Client: The target is a bacterial DUF1508 domain-containing protein: MGKFVITKRSNGEFQFNLKAGNGQTILASEGYSAKSSCESGIESVRKNAQDESKFEKKTSSNGKFHFNLKATNGQIIGTSEMYESTSTRDNGIESVQKNAPDATVEDQS

The starting binder is a 115-residue nanobody: QLQLVESGGGLVQAGGSMRLSCAASRDIYYYYVGWHRQAPGKQRELVAKIFDDGTNYADSVKGRFTISRDNTKNTVYLQMNSLKVEDTAVYYCAASDVFSNKYYWGQGTQVTVSS

Modelled complex:
């Protein structure tokens, strides 16, 4: 069972992480100055994760792989961890698509 | 350990332009990097931030300031145009790892906008 976990970072910003059923973080948000913005980001992830075209596949400067999930306006609403292969990165995309629509929200802030 | 060094601040007349630089001690590709400012008697506020090709701006600077990065130089820039007296502040570069709760701050650079 996937879940969004909201935390308050040491600088006072709110961040959500989408966790898969095994507890692994599969998507992390930016920091938000308001909790309501963070909650809106969660709803944007639920919506956009269902559309494969919203996932932007990336190769980092050191040759590792990750992806961004984008909203319709092109803003990055979450980013993945770094993966050692395109295969594991693509499995991460599928995990976000599977977990995001119905994930519960746990507010740890 | 990530070290951040700001440069480019100083005195400028209202309506003028200035470019700040934030040089990082190592690769910053996978960091949110941003500029914050603190005016006398005010709380530190976010001005702009960048991650990958995504940018965000405070409403007070939209259309006047542009944040950009050069990953080959591990440097983030803040281009400040149409400067106002209210932009006077110490500007700080900050970086945040996406998956950690660590923040790194530079020493700050003074920007003074005179009328």
């Amino acid at each position: 069972m996937g879940k969004f976990v909201i935390t308050k970072r040491s600088n006072g910003e709110f961040q959500f992480n989408l966790k898969a059923g095994n507890g692994q973080t599969i998507l992390a948000s930016e920091g938000y100055s308001a909790k309501s913005s963070c909650e809106s980001g969660i709803e944007s992830v639920r919506k956009n994760a269902q559309d494969e075209s919203k996932f932007e596949k990336k190769t980092s400067s050191n040759g590792k792989f990750h992806f961004n999930l984008k909203a319709t306006n092109g803003q990055i609403i979450g980013t993945s961890e770094m993966y050692e292969s395109t295969s594991t990165r693509d499995n991460g995309i599928e995990s976000v698509q599977k977990n995001a629509p119905d994930a519960t929200v746990e507010d740890q802030s | 350990q990530l070290q951040l060094v700001e440069s480019g601040g100083g005195l400028v007349q209202a309506g003028g332009s200035m470019r700040l630089s934030c040089a990082a001690s190592r690769d910053i590709y996978y960091y949110y990097v941003g500029w914050h400012r603190q005016a006398p008697g005010k709380q530190r506020e976010l001005v702009a931030k960048i991650f990958d090709d995504g940018t965000n701006y405070a409403d007070s600077v939209k259309g006047r300031f542009t944040i950009s990065r050069d990953n080959t130089k591990n440097t983030v820039y803040l281009q400040m145009n149409s400067l106002k007296v209210e932009d006077t502040a110490v500007y700080y570069c900050a970086a945040s790892d996406v998956f950690s709760n660590k923040y790194y701050w530079g020493q700050g650079t003074q920007v003074t906008v005179s009328s």

Where do they meet?

Consultant: On the target's strands and adjoining loops. All structures here are predicted, and the binding outcomes are computed from their interfaces, not measured. Numbering runs sequentially along each chain, without an antibody scheme.

In the binder's CDR1, Tyr29 and Tyr30 lie against target Met82, and Tyr32 against target Glu30. In CDR2, Lys49, Asp52 and Asp53 form salt bridges with target Glu30, Lys58 and Lys70, respectively. CDR3 hydrogen-bonds along target Arg9, Ser10 and Asn11, while its Val98 and Phe99 cover a patch around target Ala28 and Thr79.

Client: What does the binder mutant Asp53Leu/Val98Tyr do?

Consultant: Asp53 pairs with target Lys70, close to target Glu56. Val98 touches target Thr79, and its backbone bonds to target Gln15. The mutant is a poorer predicted binder than the start. It cannot be placed reliably, so a lost charge pair and crowding by tyrosine both remain possible causes.

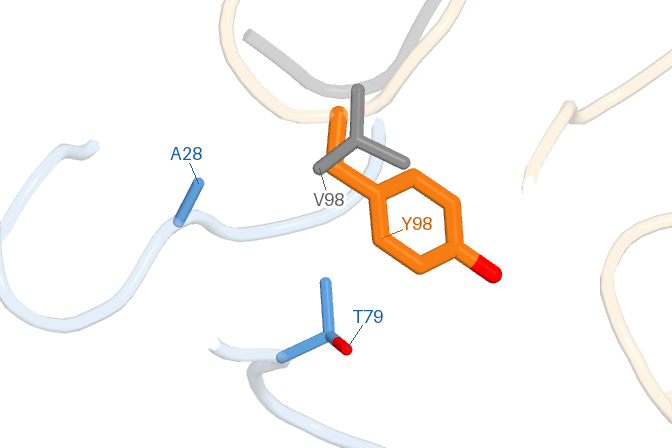
Val98Tyr beside target Ala28 and Thr79, with the old side chain gray, the new one orange and target residues blue. Dashes in these pictures mark polar contacts in a single prediction; the discussion ignores those that don't recur across predictions.

Client: And Asp27Tyr?

Consultant: Asp27 hydrogen-bonds to target Ser61. Tyrosine gives a poorer predicted binder. It keeps that bond and reaches target Asn62, but binder Asp53 loses its bridge to target Lys70, and binder Asp97 its backbone bond to target Arg9. Accommodating the ring may shift the other loops.

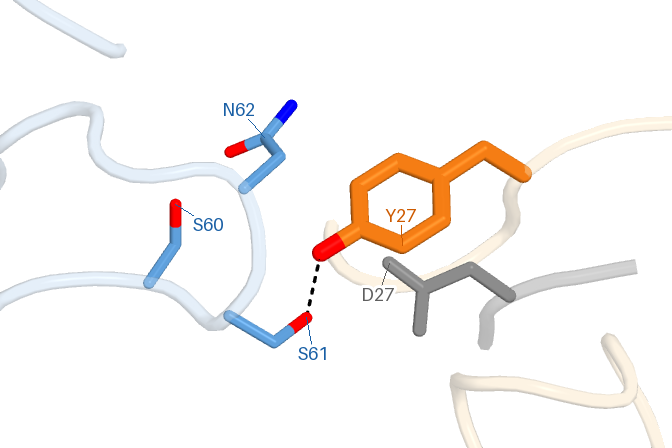
Asp27Tyr with target Ser60, Ser61 and Asn62.

Client: How does Phe51Val/Asp97Phe fare?

Consultant: Phe51 rests on target Thr79, and the Asp97 backbone bonds to target Arg9. This is a far poorer predicted binder, with no dependable bound arrangement. Valine might leave a gap, or the new ring might disturb CDR3; the pair cannot separate these effects.

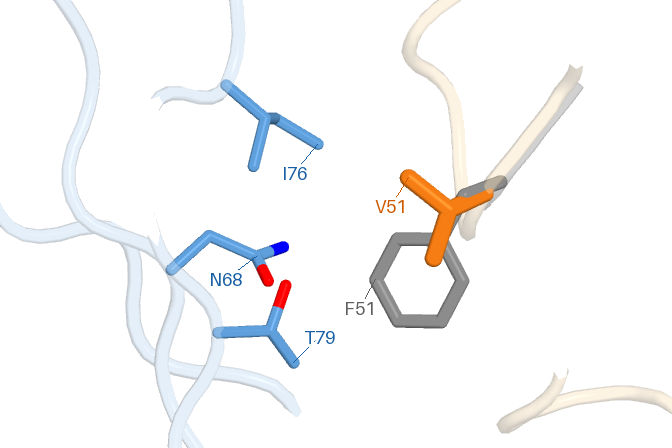
Phe51Val with target Asn68, Ile76 and Thr79.

Client: What about Tyr32Asn?

Consultant: Tyr32 lies against target Glu30. This single edit makes a far poorer predicted binder. Its placement is too uncertain to read contacts from, but the ring probably supplies a broad packing surface that a short amide cannot.

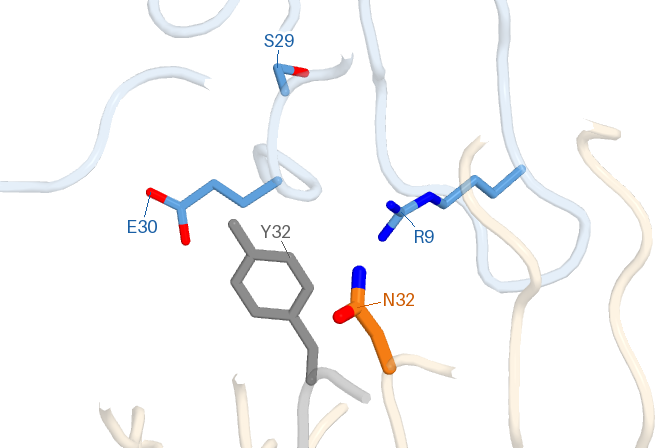
Tyr32Asn with target Arg9, Ser29 and Glu30.

Client: What happens with Phe51Trp?

Consultant: Phe51's contact is target Thr79. With tryptophan, the design is a poorer predicted binder. The larger ring also reaches target Ser29, Glu30 and Ile76, but binder Tyr32 comes off target Glu30, and binder Asp53 off target Lys70. The added contacts seem to displace more useful ones.

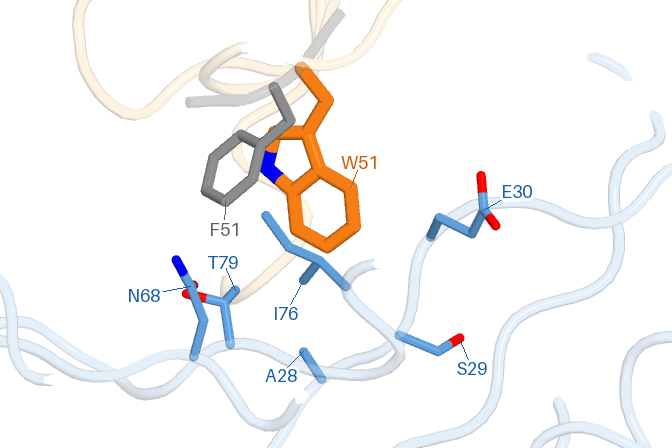
Phe51Trp with target Ser29, Glu30, Ile76 and Thr79.

Client: And Tyr32Lys/Asn101Gln?

Consultant: Tyr32 covers target Glu30, while Asn101 bonds to the backbone of target Ser10. The result is a much poorer predicted binder, without a trustworthy pose. Lysine could in principle pair with glutamate, but losing the ring plausibly costs more, and the longer amide may also contribute. The start remains the running best.

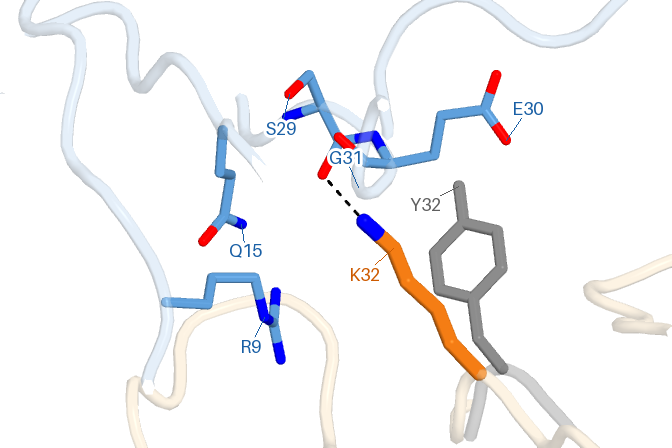
Tyr32Lys with target Arg9, Gln15, Ser29, Glu30 and Gly31.

Client: What does Tyr103Asp do?

Consultant: Tyr103 touches and hydrogen-bonds to target Asn11. The mutant is a better predicted binder and becomes the running best, so Asp103 carries forward. Aspartate keeps those contacts, adds a hydrogen bond to target Ser10 and forms a salt bridge with target Arg9, which also gains a bond from the binder's Lys102 backbone. A compact negative group probably suits this polar stretch beside a positive charge.

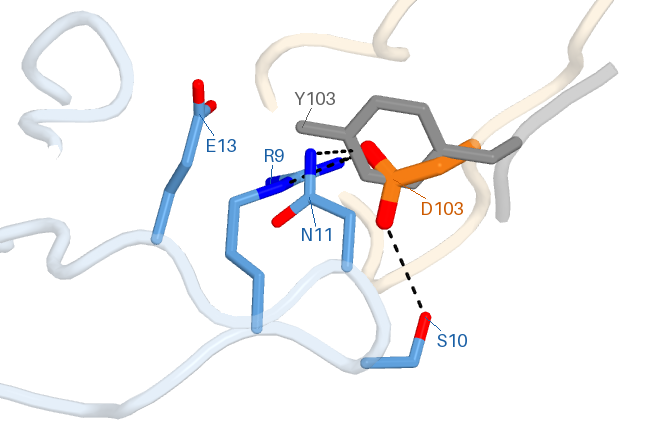
Tyr103Asp with target Arg9, Ser10, Asn11 and Glu13.

Client: On that background, what about Ser96Asp?

Consultant: Ser96 now only grazes target Arg9 and Asn11. Predicted binding is about the same, and the edit is not kept. Asp96 sits near the like-charged target Glu13, and binder Asp103 loses its bridge to target Arg9 and its bond to target Asn11. The contacts don't explain why this is tolerated.

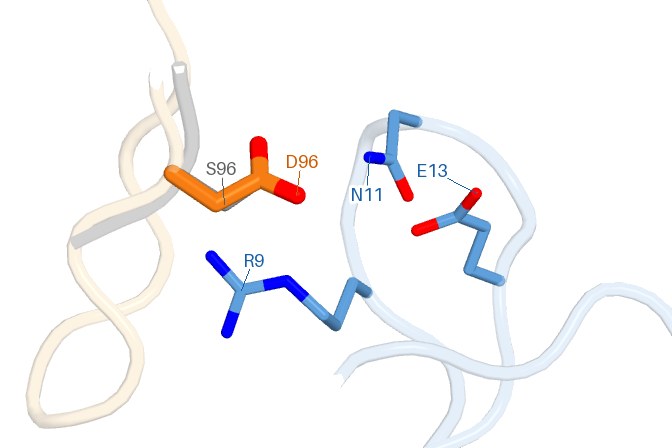
Ser96Asp with target Arg9, Asn11 and Glu13.

Client: How does Asp103Gln compare?

Consultant: Asp103 engages target Arg9, Ser10 and Asn11. Glutamine makes a poorer predicted binder. It holds only target Asn11, and binder Ser100 and Asn101 lose their bonds to target Arg9 and Ser10. The charge may help seat this whole part of CDR3.

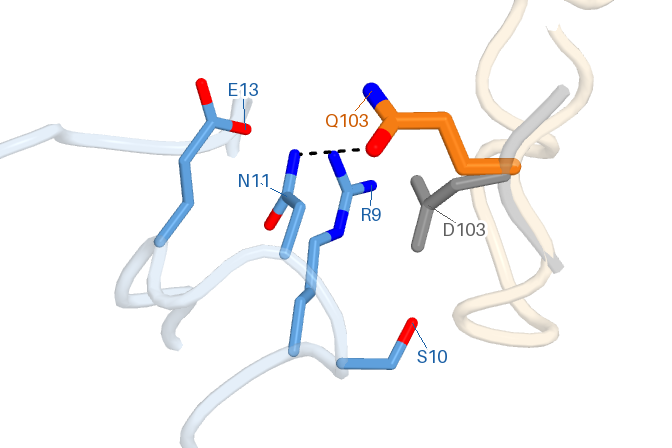
Asp103Gln with target Arg9, Ser10, Asn11 and Glu13.

Client: And Asn101Tyr?

Consultant: Asn101 nestles against target Arg9 and Ser10, bonding to the latter's backbone. This mutant is a poorer predicted binder. Tyrosine bonds to target Asn17 instead, binder Val98 changes partners, and binder Ser100 loses its backbone bond to target Arg9. The long side chain probably pushes the loop out of position.

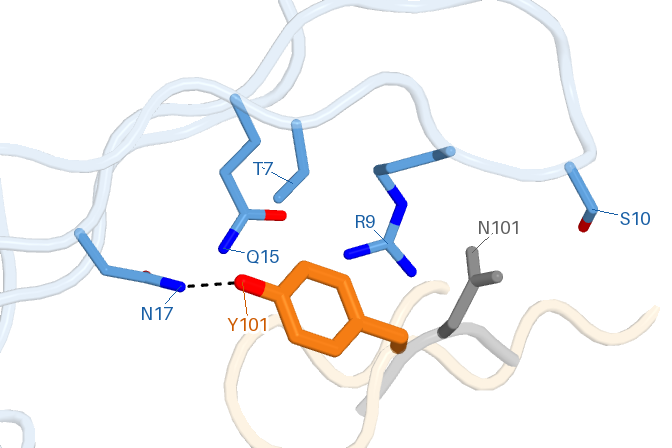
Asn101Tyr with target Arg9, Ser10, Gln15 and Asn17.

Client: What comes of Phe99Trp?

Consultant: Phe99 sits on target Thr25, Ala28, Ser80 and Glu81. The mutant is a comparable predicted binder, leaving the running best unchanged. Tryptophan adds target Ile26 and Leu27 and a bond to the target's Ser80 backbone, while binder Val98 and Asn101 lose packing. Gains and losses may cancel.

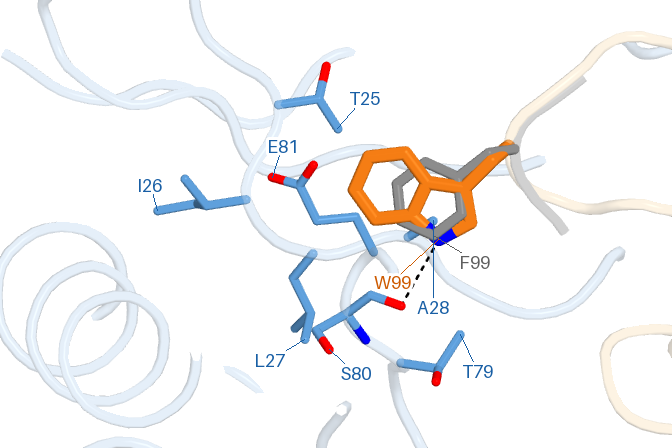
Phe99Trp with target Thr25, Ile26, Leu27, Ala28, Ser80 and Glu81.

Client: And Phe99Arg?

Consultant: It replaces the same ring on the same target patch. Again, predicted binding hardly moves, and the edit is dropped. Arginine finds no stable partner, though binder Tyr32 gains contact with target Ser29 and a bond to the target's Glu30 backbone. An aromatic ring at 99 appears dispensable.

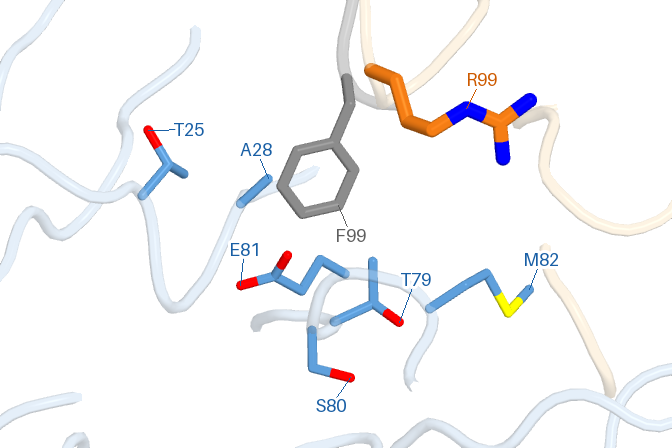
Phe99Arg with target Thr25, Ala28, Ser80 and Glu81.

Client: What about Phe99Met?

Consultant: Phe99 still spans target Thr25, Ala28, Ser80 and Glu81. Methionine gives a better predicted binder and joins Asp103 in the running best. It touches the same patch except target Ser80, and binder Phe51 loses a contact with target Ile76. A flexible nonpolar chain may fit more easily, but the contacts alone don't account for the gain.

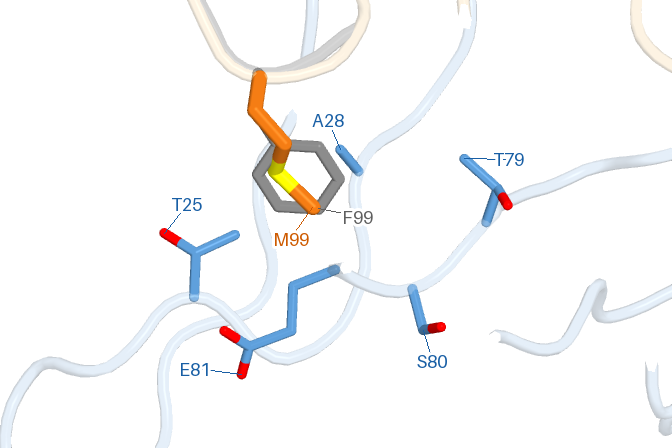
Phe99Met with target Thr25, Ala28, Thr79, Ser80 and Glu81.

Client: How does Tyr32Ala/Asn101Tyr do?

Consultant: Tyr32 leans on target Glu30; Asn101 meets target Arg9 and the backbone of target Ser10. Together the edits make a far poorer predicted binder. Alanine has no lasting target contact, and Tyr101 turns to target Thr7 and Asn17. Asn101Tyr was already unfavorable alone, and removing the ring at 32 probably adds to the damage.

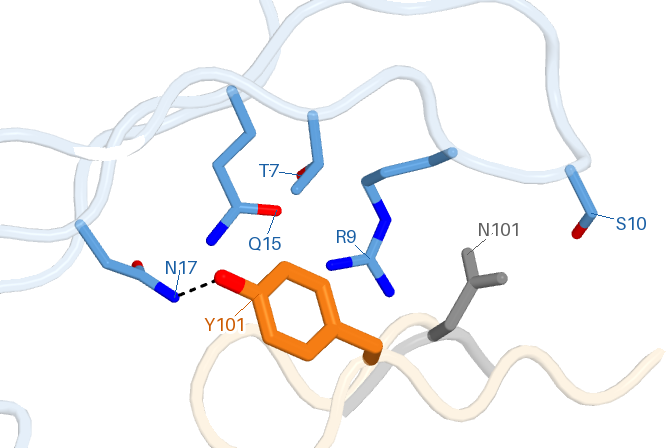
Asn101Tyr with target Thr7, Arg9, Ser10, Gln15 and Asn17.

Client: And Tyr29Phe/Tyr30Phe?

Consultant: Tyr29 contacts target Ser60, Ser61, His66 and Met82, hydrogen-bonding to the histidine. Tyr30 touches target Met82 and bonds to the target's Ser80 backbone. Without the hydroxyls, the design is a poorer predicted binder. Both rings still pack, but those hydrogen bonds vanish, as does binder Asp27's to target Ser61. At least one hydroxyl likely matters, though which is unclear.

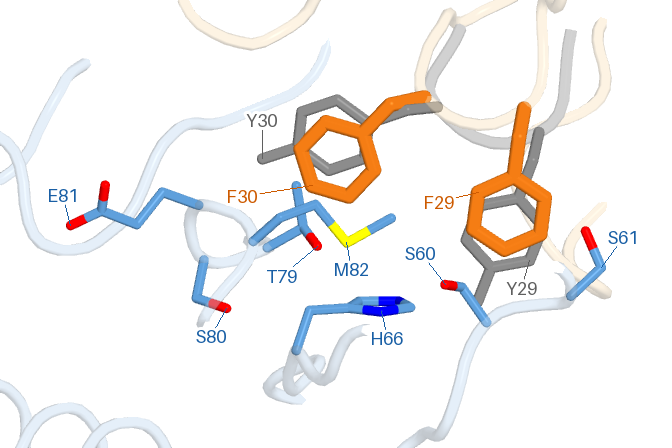
Tyr29Phe/Tyr30Phe with target Ser60, Ser61, His66, Ser80, Glu81 and Met82.

Client: What does Asp103Arg do?

Consultant: Asp103 pairs with target Arg9 and bonds to target Ser10 and Asn11. Reversing its charge yields a far poorer predicted binder. Arginine finds a salt bridge with target Glu13 but lies near target Arg9, and binder Asp97 and Asn101 lose hydrogen bonds to that stretch. Repulsion and extra length probably outweigh the new pairing.

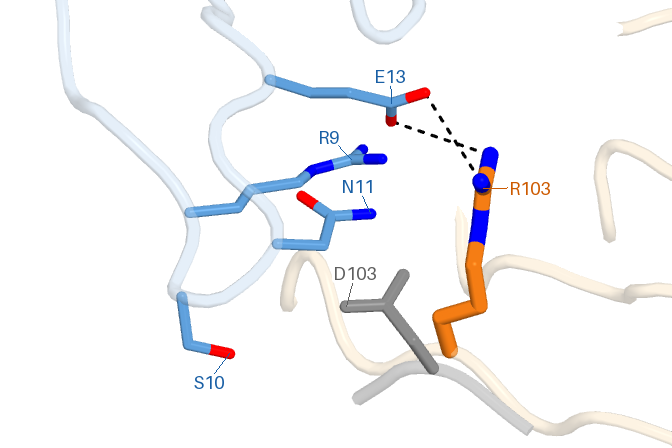
Asp103Arg with target Arg9, Ser10, Asn11 and Glu13.

Client: What about Asn101Asp?

Consultant: Asn101 touches target Arg9 and bonds to the target's Ser10 backbone. The mutant is neither a better nor a poorer predicted binder, so asparagine stays. Aspartate preserves these contacts and adds a bond to target Ser10, while binder Asp103 loses its own. Size seems to matter more than charge here.

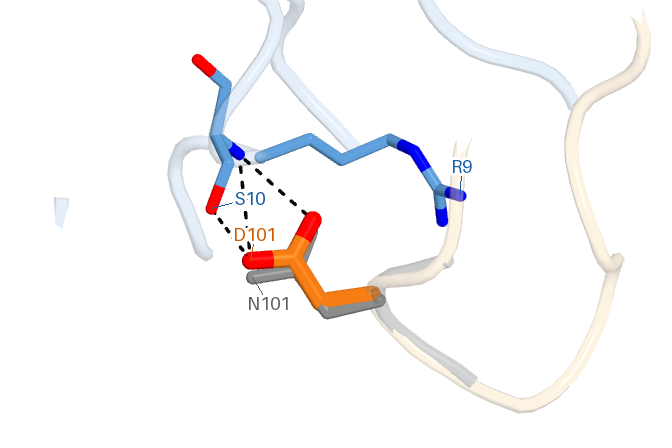
Asn101Asp with target Arg9 and Ser10.

Client: And Lys49His?

Consultant: Lys49 forms a salt bridge with target Glu30 and bonds to the target's Gly31 backbone. Histidine makes a much poorer predicted binder. It still touches and hydrogen-bonds to the glutamate, but both original interactions are gone, probably because it is shorter and mostly uncharged.

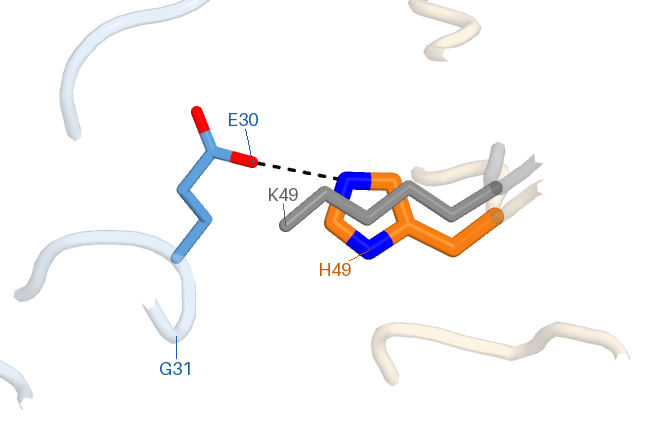
Lys49His with target Glu30 and Gly31.

Client: How does Thr55His/Asp97His fare?

Consultant: Thr55 just brushes target Gln75, and Asp97 bonds through its backbone to target Arg9. This mutant is a better predicted binder, and both edits enter the running best. Each histidine keeps its predecessor's contact. Elsewhere, binder Tyr32 reaches target Ser29, binder Asp53 adds a bridge to target Lys58, and binder Asn101 gains a bond to target Ser10 as binder Asp103 loses one. The benefit may be indirect, and neither edit can be credited alone.

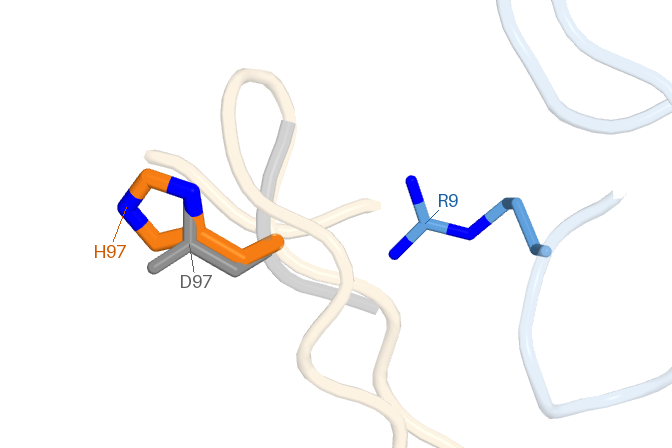
Asp97His with target Arg9.

Client: Which design is best overall?

Consultant: Thr55His/Asp97His/Phe99Met/Tyr103Asp, a far better predicted binder than the start, with a confidently modelled interface. Its sequence is: QLQLVESGGGLVQAGGSMRLSCAASRDIYYYYVGWHRQAPGKQRELVAKIFDDGHNYADSVKGRFTISRDNTKNTVYLQMNSLKVEDTAVYYCAASHVMSNKDYWGQGTQVTVSS

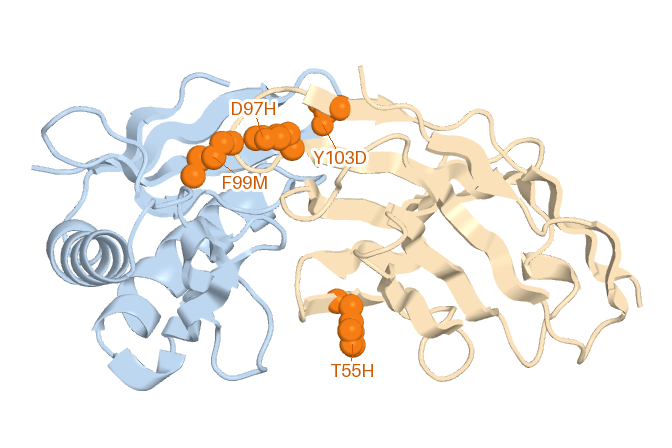
The whole final complex, with the target pale blue, the binder pale orange and side chains that differ from the start as orange spheres.

Client: So what does this target want from a binder?

Consultant: Around target Glu30, the predictions favor the binder's Tyr32 ring and the long, positive Lys49. Along target Arg9 to Asn11, they favor aspartate at binder position 103 and a short asparagine or aspartate at 101, beside CDR3's backbone hydrogen bonds. Binder position 99 tolerates varied side chains, with methionine the best of those tried, and histidines at 55 and 97 are favored as a pair.

They also favor keeping the binder's Asp27, its Tyr29 and Tyr30 pair, and Phe51, with the acidic CDR2 residues facing target Lys58 and Lys70. They argue against a positive charge at binder position 103, a bulky ring at 101, a larger ring at 51, and removing Tyr32 or Lys49. Extra bulk that gains contacts while dislodging existing ones brings no predicted benefit here.